Q: How does a small helical protein get a grip on a patch of strands and loops that exposes tryptophan, methionine and valine side chains alongside polar backbone groups?

A: That is the problem posed by this site on an MD-2-related lipid-recognition domain-containing protein from Opisthorchiidae. Oily groups favor burial, while polar groups shut away from water need new partners. None of the binders here has been made or tested, so structures and outcomes alike are predictions.

Q: The target sequence is: MITPVHRSLLLIATAFLYADAVDVQYTDCGSTIPVGEVTVEPCPSLPCELPRGGKTKFGIQFQPDQDAGYLGQVEARTVVWGMAVPISLDSTQICGHVHPKCPLKPGQWYTYSRTIHINKSYSRMTVPLQWLLMDSNGNLMVCVEIQVEIV

The starting design, an 84-residue minibinder, is: SLEELYKEHKKEFKEASGNEEFAEELTDLFKYFVELTKKGMSWNEIMDLAKPRALKLAKKYPGIPRSVYALFLKHAFEYFLMGR

The predicted pose of the binder on its target:
């Protein structure tokens, strides 16, 4: 007979073993609309390991509360000493990277996805990674933060 | 060259802060960062070592906007990733 304490420990251990599959724990850093699942593939454990010379796919589910159309933008950044440091992306557009496709309509769930290639010449590091999605006026819709390690 | 990079960063720090003595000291901190990077230290280790020196500068020069330290960190991060 397994006590409630044993079942709780088993559930925690099982959840930890499956953390690399789909969802990752994230910190909300200022979202103004509903955020669903945040995914990193692969991410077998936190901090997520981003292999140099490889690819990592990030996914963010969100539900706009207003017509955001085609002109929303994305920023990636890290945080050092409590200050934001922007990370360059080859495209800052939300559209072209969401499913279902733009335009962004209120009340509908979308998934923003980006596959990031990690240059094999990068140095190893562990940093928070923030993803920001903004509407056409530059107003923040989504801010999520995850811990990542370049390996 | 590193000499040209330091000269450019010092100019930017001076313009952003309005303080030449501060810009010189912040450039010295960037040189320290570069030396630690060349030793193969991790980003986290370097930032832990550099933070106390940045805090001392903030105490010595208490009018410097946070944006100047953000500019320093942007240059440090870019150098760490790309060597420039």
């Amino acid at each position: 007979m397994i006590t409630p304490v044993h079942r709780s420990l088993l559930l925690i251990a099982t959840a930890f073993l499956y953390a690399d599959a789909v969802d990752v724990q994230y910190t909300d850093c200022g979202s103004t609309i509903p955020v669903g699942e945040v995914t990193v593939e692969p991410c077998p454990s936190l901090p997520c390991e981003l292999p140099r010379g490889g690819k990592t796919k990030f996914g963010i589910q969100f539900q706009p509360d207003q017509d955001a159309g085609y002109l929303g933008q994305v920023e990636a950044r890290t945080v050092v000493w409590g200050m934001a440091v922007p990370i360059s992306l080859d495209s800052t557009q939300i559209c072209g990277h969401v499913h279902p496709k733009c335009p962004l309509k209120p009340g509908q769930w979308y998934t923003y996805s980006r596959t990031i290639h990690i240059n094999k010449s990068y140095s190893r590091m562990t940093v928070p990674l923030q993803w920001l999605l903004m509407d056409s006026n530059g107003n923040l819709m989504v801010c999520v933060e995850i811990q990542v390690e370049i390996v | 060259s590193l000499e040209e990079l330091y000269k450019e960063h010092k100019k930017e720090f001076k313009e952003a802060s309005g303080n030449e003595e501060f810009a010189e000291e912040l450039t010295d901190l960037f040189k320290y960062f570069v030396e630690l990077t060349k030793k193969g230290m991790s980003w986290n280790e370097i930032m832990d070592l550099a933070k106390p020196r940045a805090l001392k500068l903030a105490k010595k020069y208490p009018g410097i906007p946070r944006s100047v330290y953000a500019l320093f960190l942007k240059h440090a991060f870019e150098y760490f990733l790309m060597g420039r």

Each trial mutates the binder and is compared with the reference, the best design so far. The first changes Leu73 to His, Phe77 to Tyr and Phe80 to Arg. What happens?

A: In the binder's fourth helix, Leu73 touches target Val80, Trp81, Met83 and Val85; Phe77 meets target Thr78, Ile87 and Met125; and Phe80 lies against target Ser123 and Met125. The variant comes out far behind in the prediction, with no reliable docking. Added polarity probably suits this oily surface poorly, though the three effects cannot be separated.

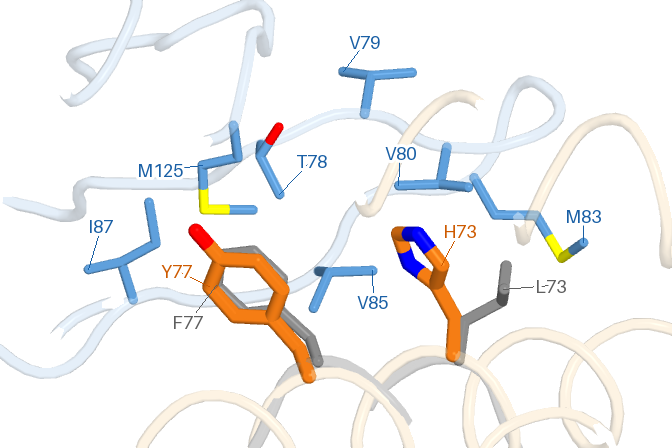
Phe77 to Tyr and Leu73 to His, overlaid on the reference pose near target Val80, Met83 and Met125, with old side chains gray, new ones orange and target residues blue. In every panel, a dashed line is a polar contact in that particular model; the text counts only contacts that most of the models share.

Q: What about Leu81 to Glu?

A: Leu81, further along that helix, rests against target Tyr122. This variant is expected to be a much weaker binder, and its placement is uncertain. A carboxylate is presumably a poor substitute for hydrocarbon against an aromatic ring.

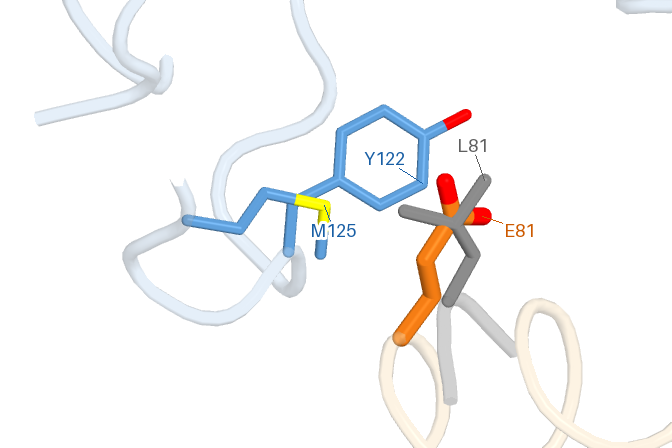
Leu81 to Glu beside target Tyr122 and Met125.

Q: And Leu73 to Arg alone?

A: Leu73 sits among the nonpolar side chains around target Val80. The mutant is far inferior by the score and has no dependable pose. Arginine likely brings too much length and a charge that is costly to bury.

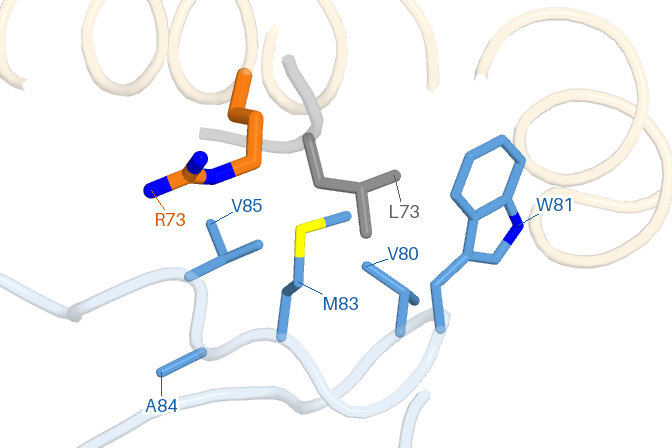
Leu73 to Arg near target Val80, Trp81, Met83 and Val85.

Q: How do Met47 to Phe, Ala70 to Val and Phe77 to Trp fare?

A: Met47, in the third helix, contacts target Val80 and Trp81 and hydrogen-bonds to the latter through its backbone. Ala70 grazes target Met83, and Phe77 reaches target Met125. The prediction puts this variant far behind, without a settled arrangement. All three replacements are hydrophobic but bulkier, so crowding is plausible.

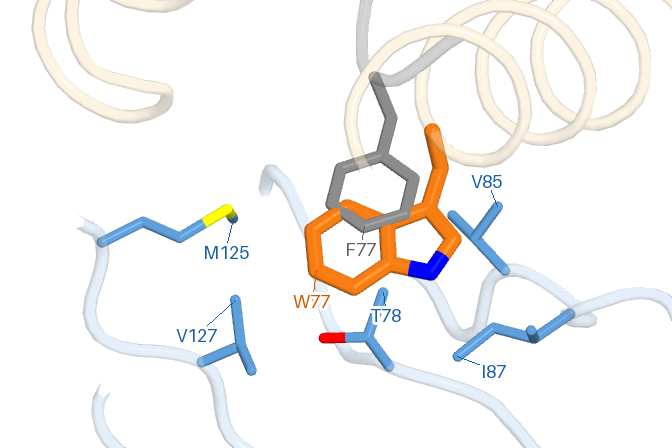
Phe77 to Trp near target Thr78, Ile87 and Met125.

Q: Next come Asn44 to Asp, Lys51 to Asn and Ala54 to Lys.

A: All lie in the third helix, where Asn44 hydrogen-bonds to the backbone of target Thr126 and the other two flank target Trp81. A weaker binder is expected. Asn51 and Lys54 still touch the tryptophan, and Phe80 gains a backbone hydrogen bond to target Ser123, but Asp44 makes no lasting contact and Met47 loses its hydrogen bond. Those losses may explain the decline; aspartate lacks asparagine's side-chain donor.

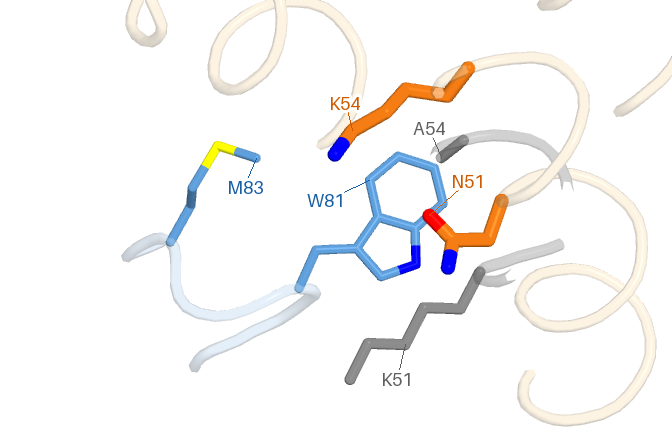
Ala54 to Lys and Lys51 to Asn near target Trp81 and Met83.

Q: What follows from Lys51 to Asp, Ala70 to Gly and Leu73 to Val?

A: Lys51 lies along target Trp81, Ala70 skims target Met83, and Leu73 touches both. By the score, the result is greatly inferior, and no trustworthy complex emerges. Every side chain shrinks, possibly leaving gaps, and all three replacements are less favorable in a helix.

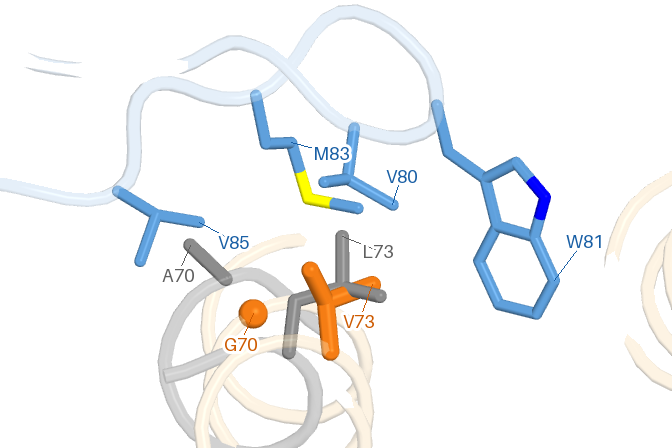
Leu73 to Val and Ala70 to Gly near target Val80, Trp81 and Met83.

Q: Suppose the mutations are Lys51 to Gly, Leu73 to Tyr and Phe77 to Lys.

A: The original residues span the site from target Trp81 to target Met125. This design comes out far behind in the prediction, its position unresolved. A missing side chain, a bulky phenol or a charge on oily ground could each be responsible.

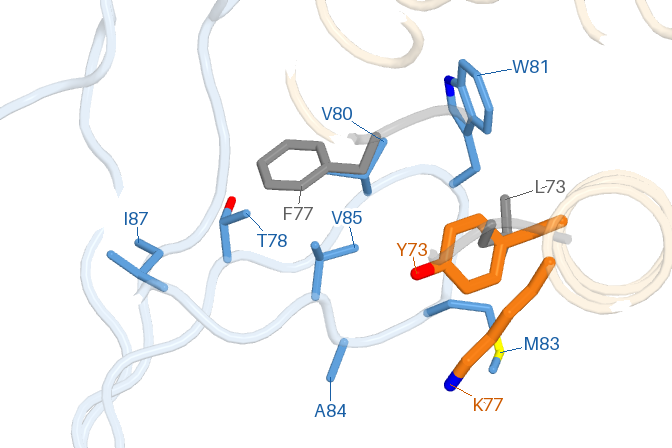
Leu73 to Tyr and Phe77 to Lys near target Val80, Trp81, Val85 and Ile87.

Q: What of Ala50 to Val, Tyr69 to Ser and Phe72 to Arg?

A: Ala50 and Phe72 meet target Trp81 from different helices, while Tyr69 covers target Met83. The expectation is a much weaker binder, with no convincing pose. Removing two aromatic rings may strip away packing, and valine's own effect is hidden in the combination.

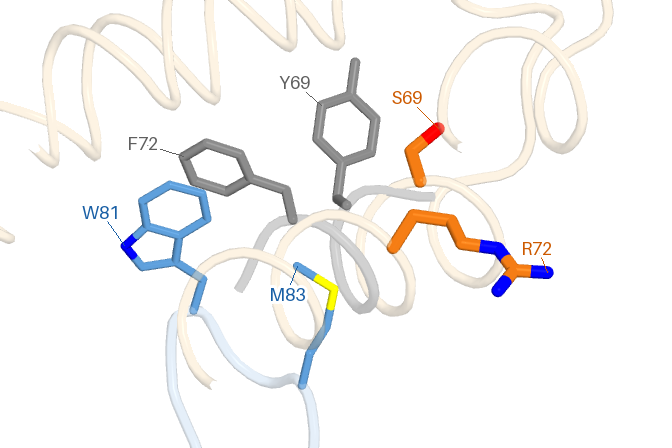
Tyr69 to Ser and Phe72 to Arg, overlaid on the reference pose beside target Trp81 and Met83.

Q: How about Leu73 to Phe with Phe80 to Tyr?

A: Leu73 nestles by target Val80, and Phe80 sits against target Ser123 and Met125. The pair is far inferior by the score, and docking is unreliable. A rigid ring may not fit leucine's space, although the added hydroxyl could also matter.

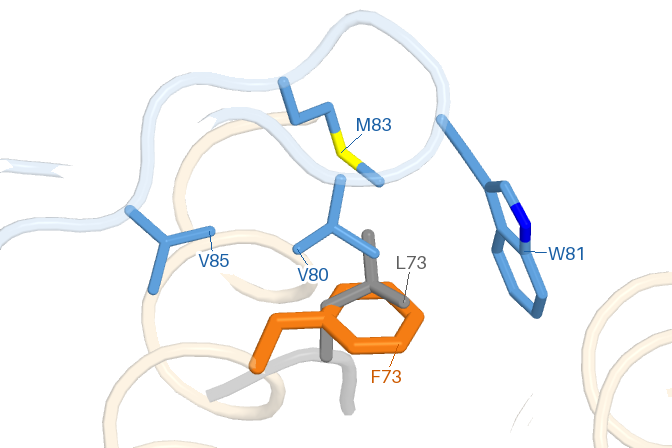
Leu73 to Phe near target Val80, Trp81, Met83 and Val85.

Q: And Tyr69 to Arg, Phe77 to Val and Phe80 to Tyr?

A: Tyr69 contacts target Met83, and both phenylalanines contact target Met125. In the prediction, the variant falls far behind and finds no clear placement. Losing two rings that lie against methionines may be the cost.

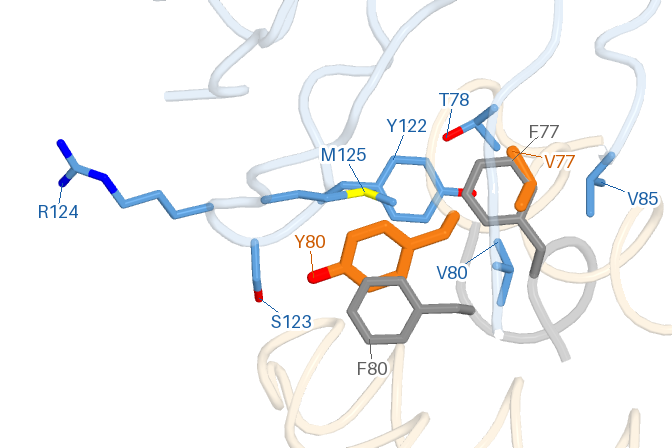
Phe77 to Val and Phe80 to Tyr near target Thr78, Ser123 and Met125.

Q: What does Leu73 to Glu do by itself?

A: It replaces the side chain lying among target Val80, Trp81, Met83 and Val85. The mutant is expected to be a far weaker binder, with its pose in doubt. Since arginine also fares badly, this spot seems to reject charge of either sign.

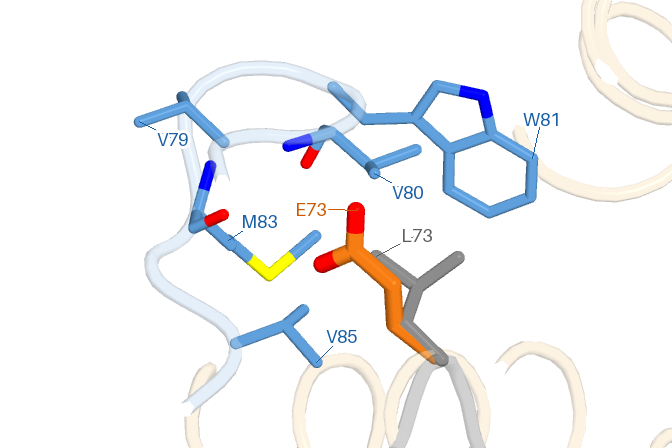
Leu73 to Glu, overlaid on the reference pose near target Val80, Trp81 and Met83.

Q: Now consider Trp43 to Tyr, Asn44 to Lys and Leu73 to Phe.

A: Trp43 bridges target Val80 and Met125, Asn44 bonds to target Thr126, and Leu73 also meets target Val80. The score marks this combination as far inferior, and no credible complex forms. Phe73 is again a suspect, but a smaller ring at 43 or the missing amide could contribute.

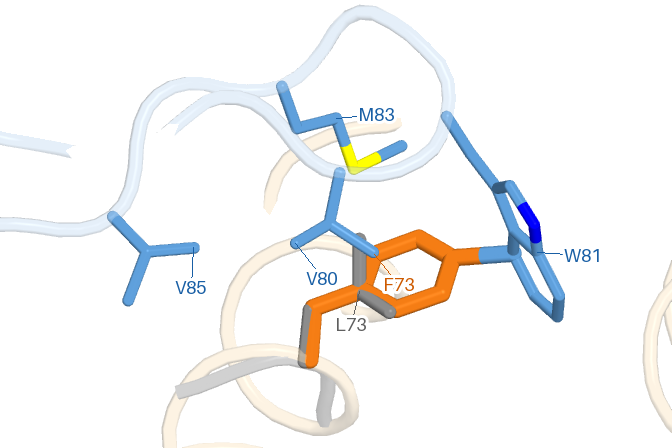
Leu73 to Phe among target Val80, Trp81, Met83 and Val85.

Q: What happens with Phe80 to His?

A: Phe80 leans on target Ser123 and Met125. The variant comes out ahead in the prediction and becomes the reference. His80 gives up that packing but hydrogen-bonds through its backbone to target Ser123, and binder Leu81 gains a backbone-to-backbone bond with the same serine. The helix end may settle better against this loop, though neither bond uses the imidazole itself.

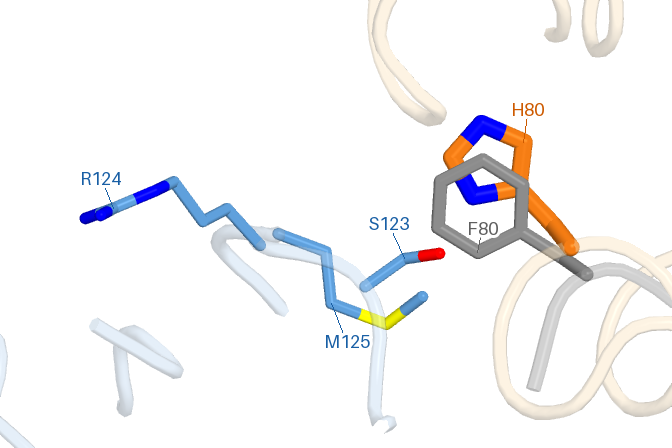
Phe80 to His beside target Ser123, Arg124 and Met125.

Q: With His80 in place, what about Met47 to Trp?

A: Met47 touches target Val80 and Trp81, with its backbone bonded to the latter. A much weaker binder is expected, and the model offers no firm pose. A rigid indole probably cannot fit where flexible methionine does.

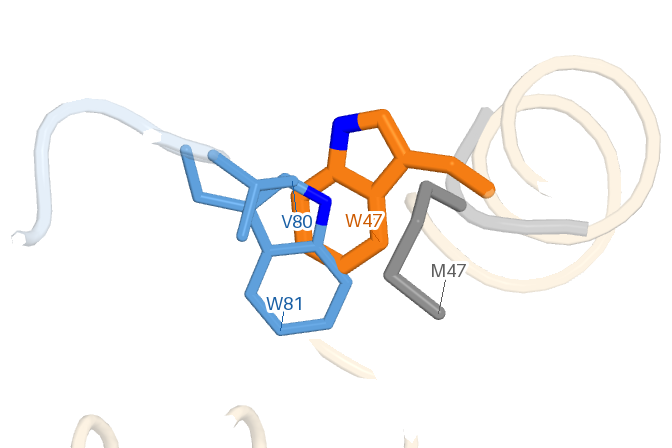
Met47 to Trp, overlaid on the reference pose beside target Val80 and Trp81.

Q: And Tyr32 to Phe, Ala70 to Arg and Leu73 to Pro?

A: Tyr32, in the second helix, has no persistent target contact. Ala70 brushes target Met83 and Ala84, and Leu73 touches target Val80, Trp81 and Met83. This design is far inferior by the score. Phe32 stays off the interface, Arg70 meets target Met83, and Pro73 keeps target Val80 and Met83 but loses Trp81. Binder Lys74 and His80 gain packing, while Met47 loses its hydrogen bond and target Val80, and Tyr69 leaves target Met83. Proline may distort the helix and shift its neighbors.

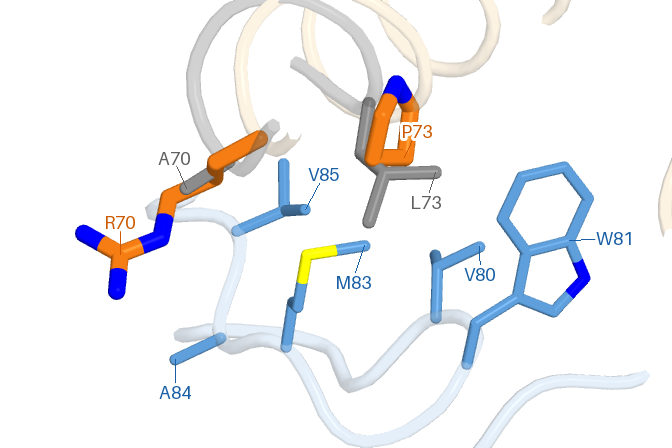
Leu73 to Pro and Ala70 to Arg near target Val80, Trp81 and Met83.

Q: What comes of Ala50 to Val, Arg66 to Ala and Glu78 to Tyr?

A: Ala50 touches target Trp81. In the fourth helix, Arg66 grazes target Gly82 and Met83, and Glu78 has no stable contact. The variant is expected to be a stronger binder, and all three mutations enter the reference. Val50 stays on target Trp81, Ala66 skims target Met83, and Tyr78 hydrogen-bonds to the backbone of target Pro86. Binder Met47 loses target Val80, and Phe77 loses target Ile87. The new bond or fuller packing on the tryptophan could explain the gain, but neither is isolated.

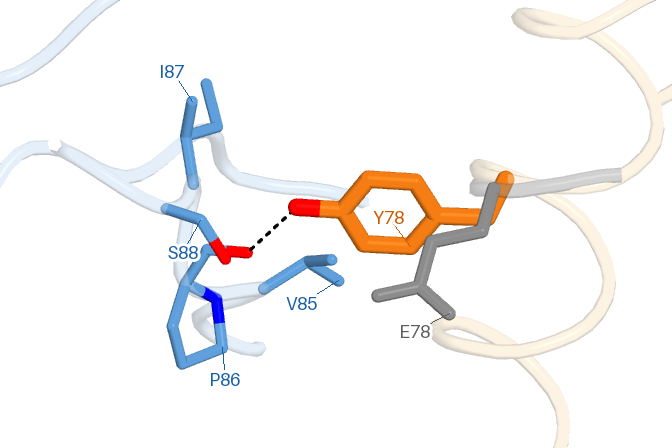
Glu78 to Tyr near target Val85, Pro86, Ile87 and Ser88.

Q: What about Ala66 to Arg and His80 to Phe, restoring both starting residues?

A: Ala66 only brushes target Met83, and His80 has its backbone bond to target Ser123. The result is superior by the score and becomes the reference. Arg66 now packs against target Met83, while Phe80 keeps the bond and adds packing on target Ser123 and Met125. Either mutation may help. The bond evidently does not require histidine, so phenylalanine may offer both benefits in this setting.

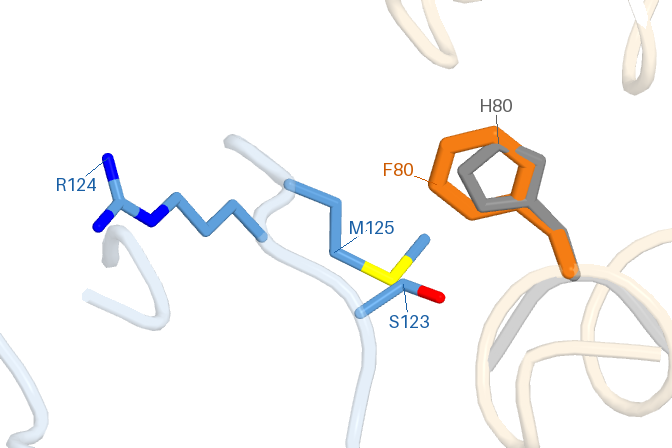
His80 to Phe beside target Ser123, Arg124 and Met125.

Q: How do Ala70 to Phe, Lys74 to Ile and Met82 to Ala fare?

A: Along the fourth helix, Ala70 grazes target Met83, Lys74 lies against target Val85, and Met82 touches target Tyr122. The prediction places the variant far behind, with no reliable pose. Crowding at 70, branching at 74 or lost packing at 82 could be the cause.

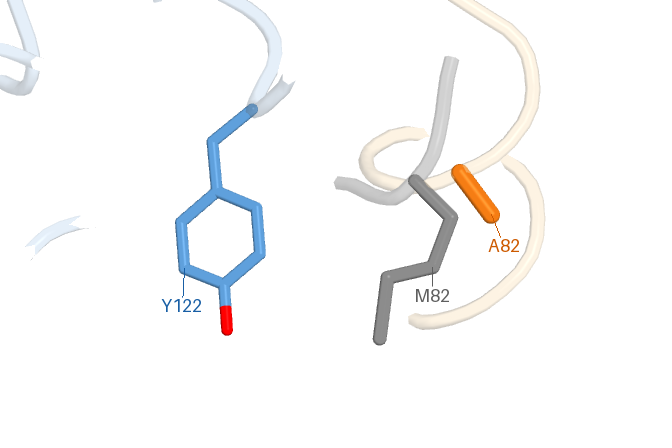
Met82 to Ala, overlaid on the reference pose beside target Tyr122.

Q: Which design is best overall?

A: The one with Arg66 and Phe80 restored, which differs from the start only by Ala50 to Val and Glu78 to Tyr. It comes out far ahead of the start in the prediction, with a confidently modelled interface.

Its sequence is: SLEELYKEHKKEFKEASGNEEFAEELTDLFKYFVELTKKGMSWNEIMDLVKPRALKLAKKYPGIPRSVYALFLKHAFYYFLMGR

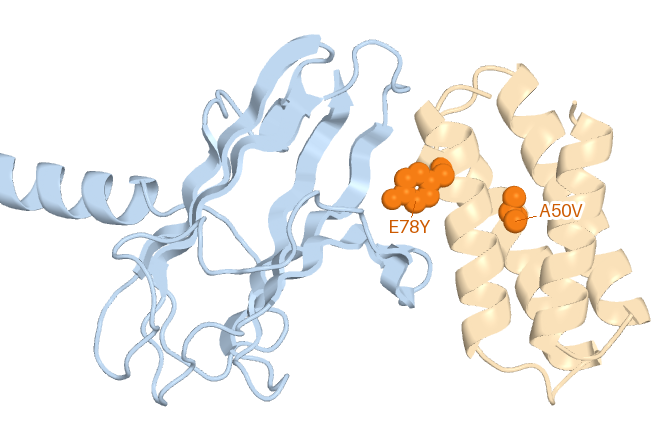
The final complex, with the target pale blue, the binder pale orange and side chains that differ from the start as orange spheres.

Q: What does this target want from a binder?

A: The predictions favor closely fitted, largely nonpolar packing from two helices. Binder Met47, Val50, Lys51, Ala54, Phe72 and Leu73 surround target Trp81, while Arg66 and Tyr69 cover target Met83. Binder Trp43, Phe77 and Phe80 bring aromatic rings to target Met125, and Leu81 and Met82 meet target Tyr122.

They also favor hydrogen bonds around that core: an amide at binder position 44 to target Thr126, a tyrosine at 78 to target Pro86, and the backbone at 80 and 81 to target Ser123. Position 80 accommodates histidine as well as phenylalanine.

Single mutations give the clearest warnings: avoid charge at 73, a carboxylate at 81 and tryptophan at 47. Combined mutations suggest, less firmly, keeping Phe77 and avoiding rings, proline or a shorter side chain at 73. The predictions favor leucine there, and hydrophobic side chains sized to their space throughout.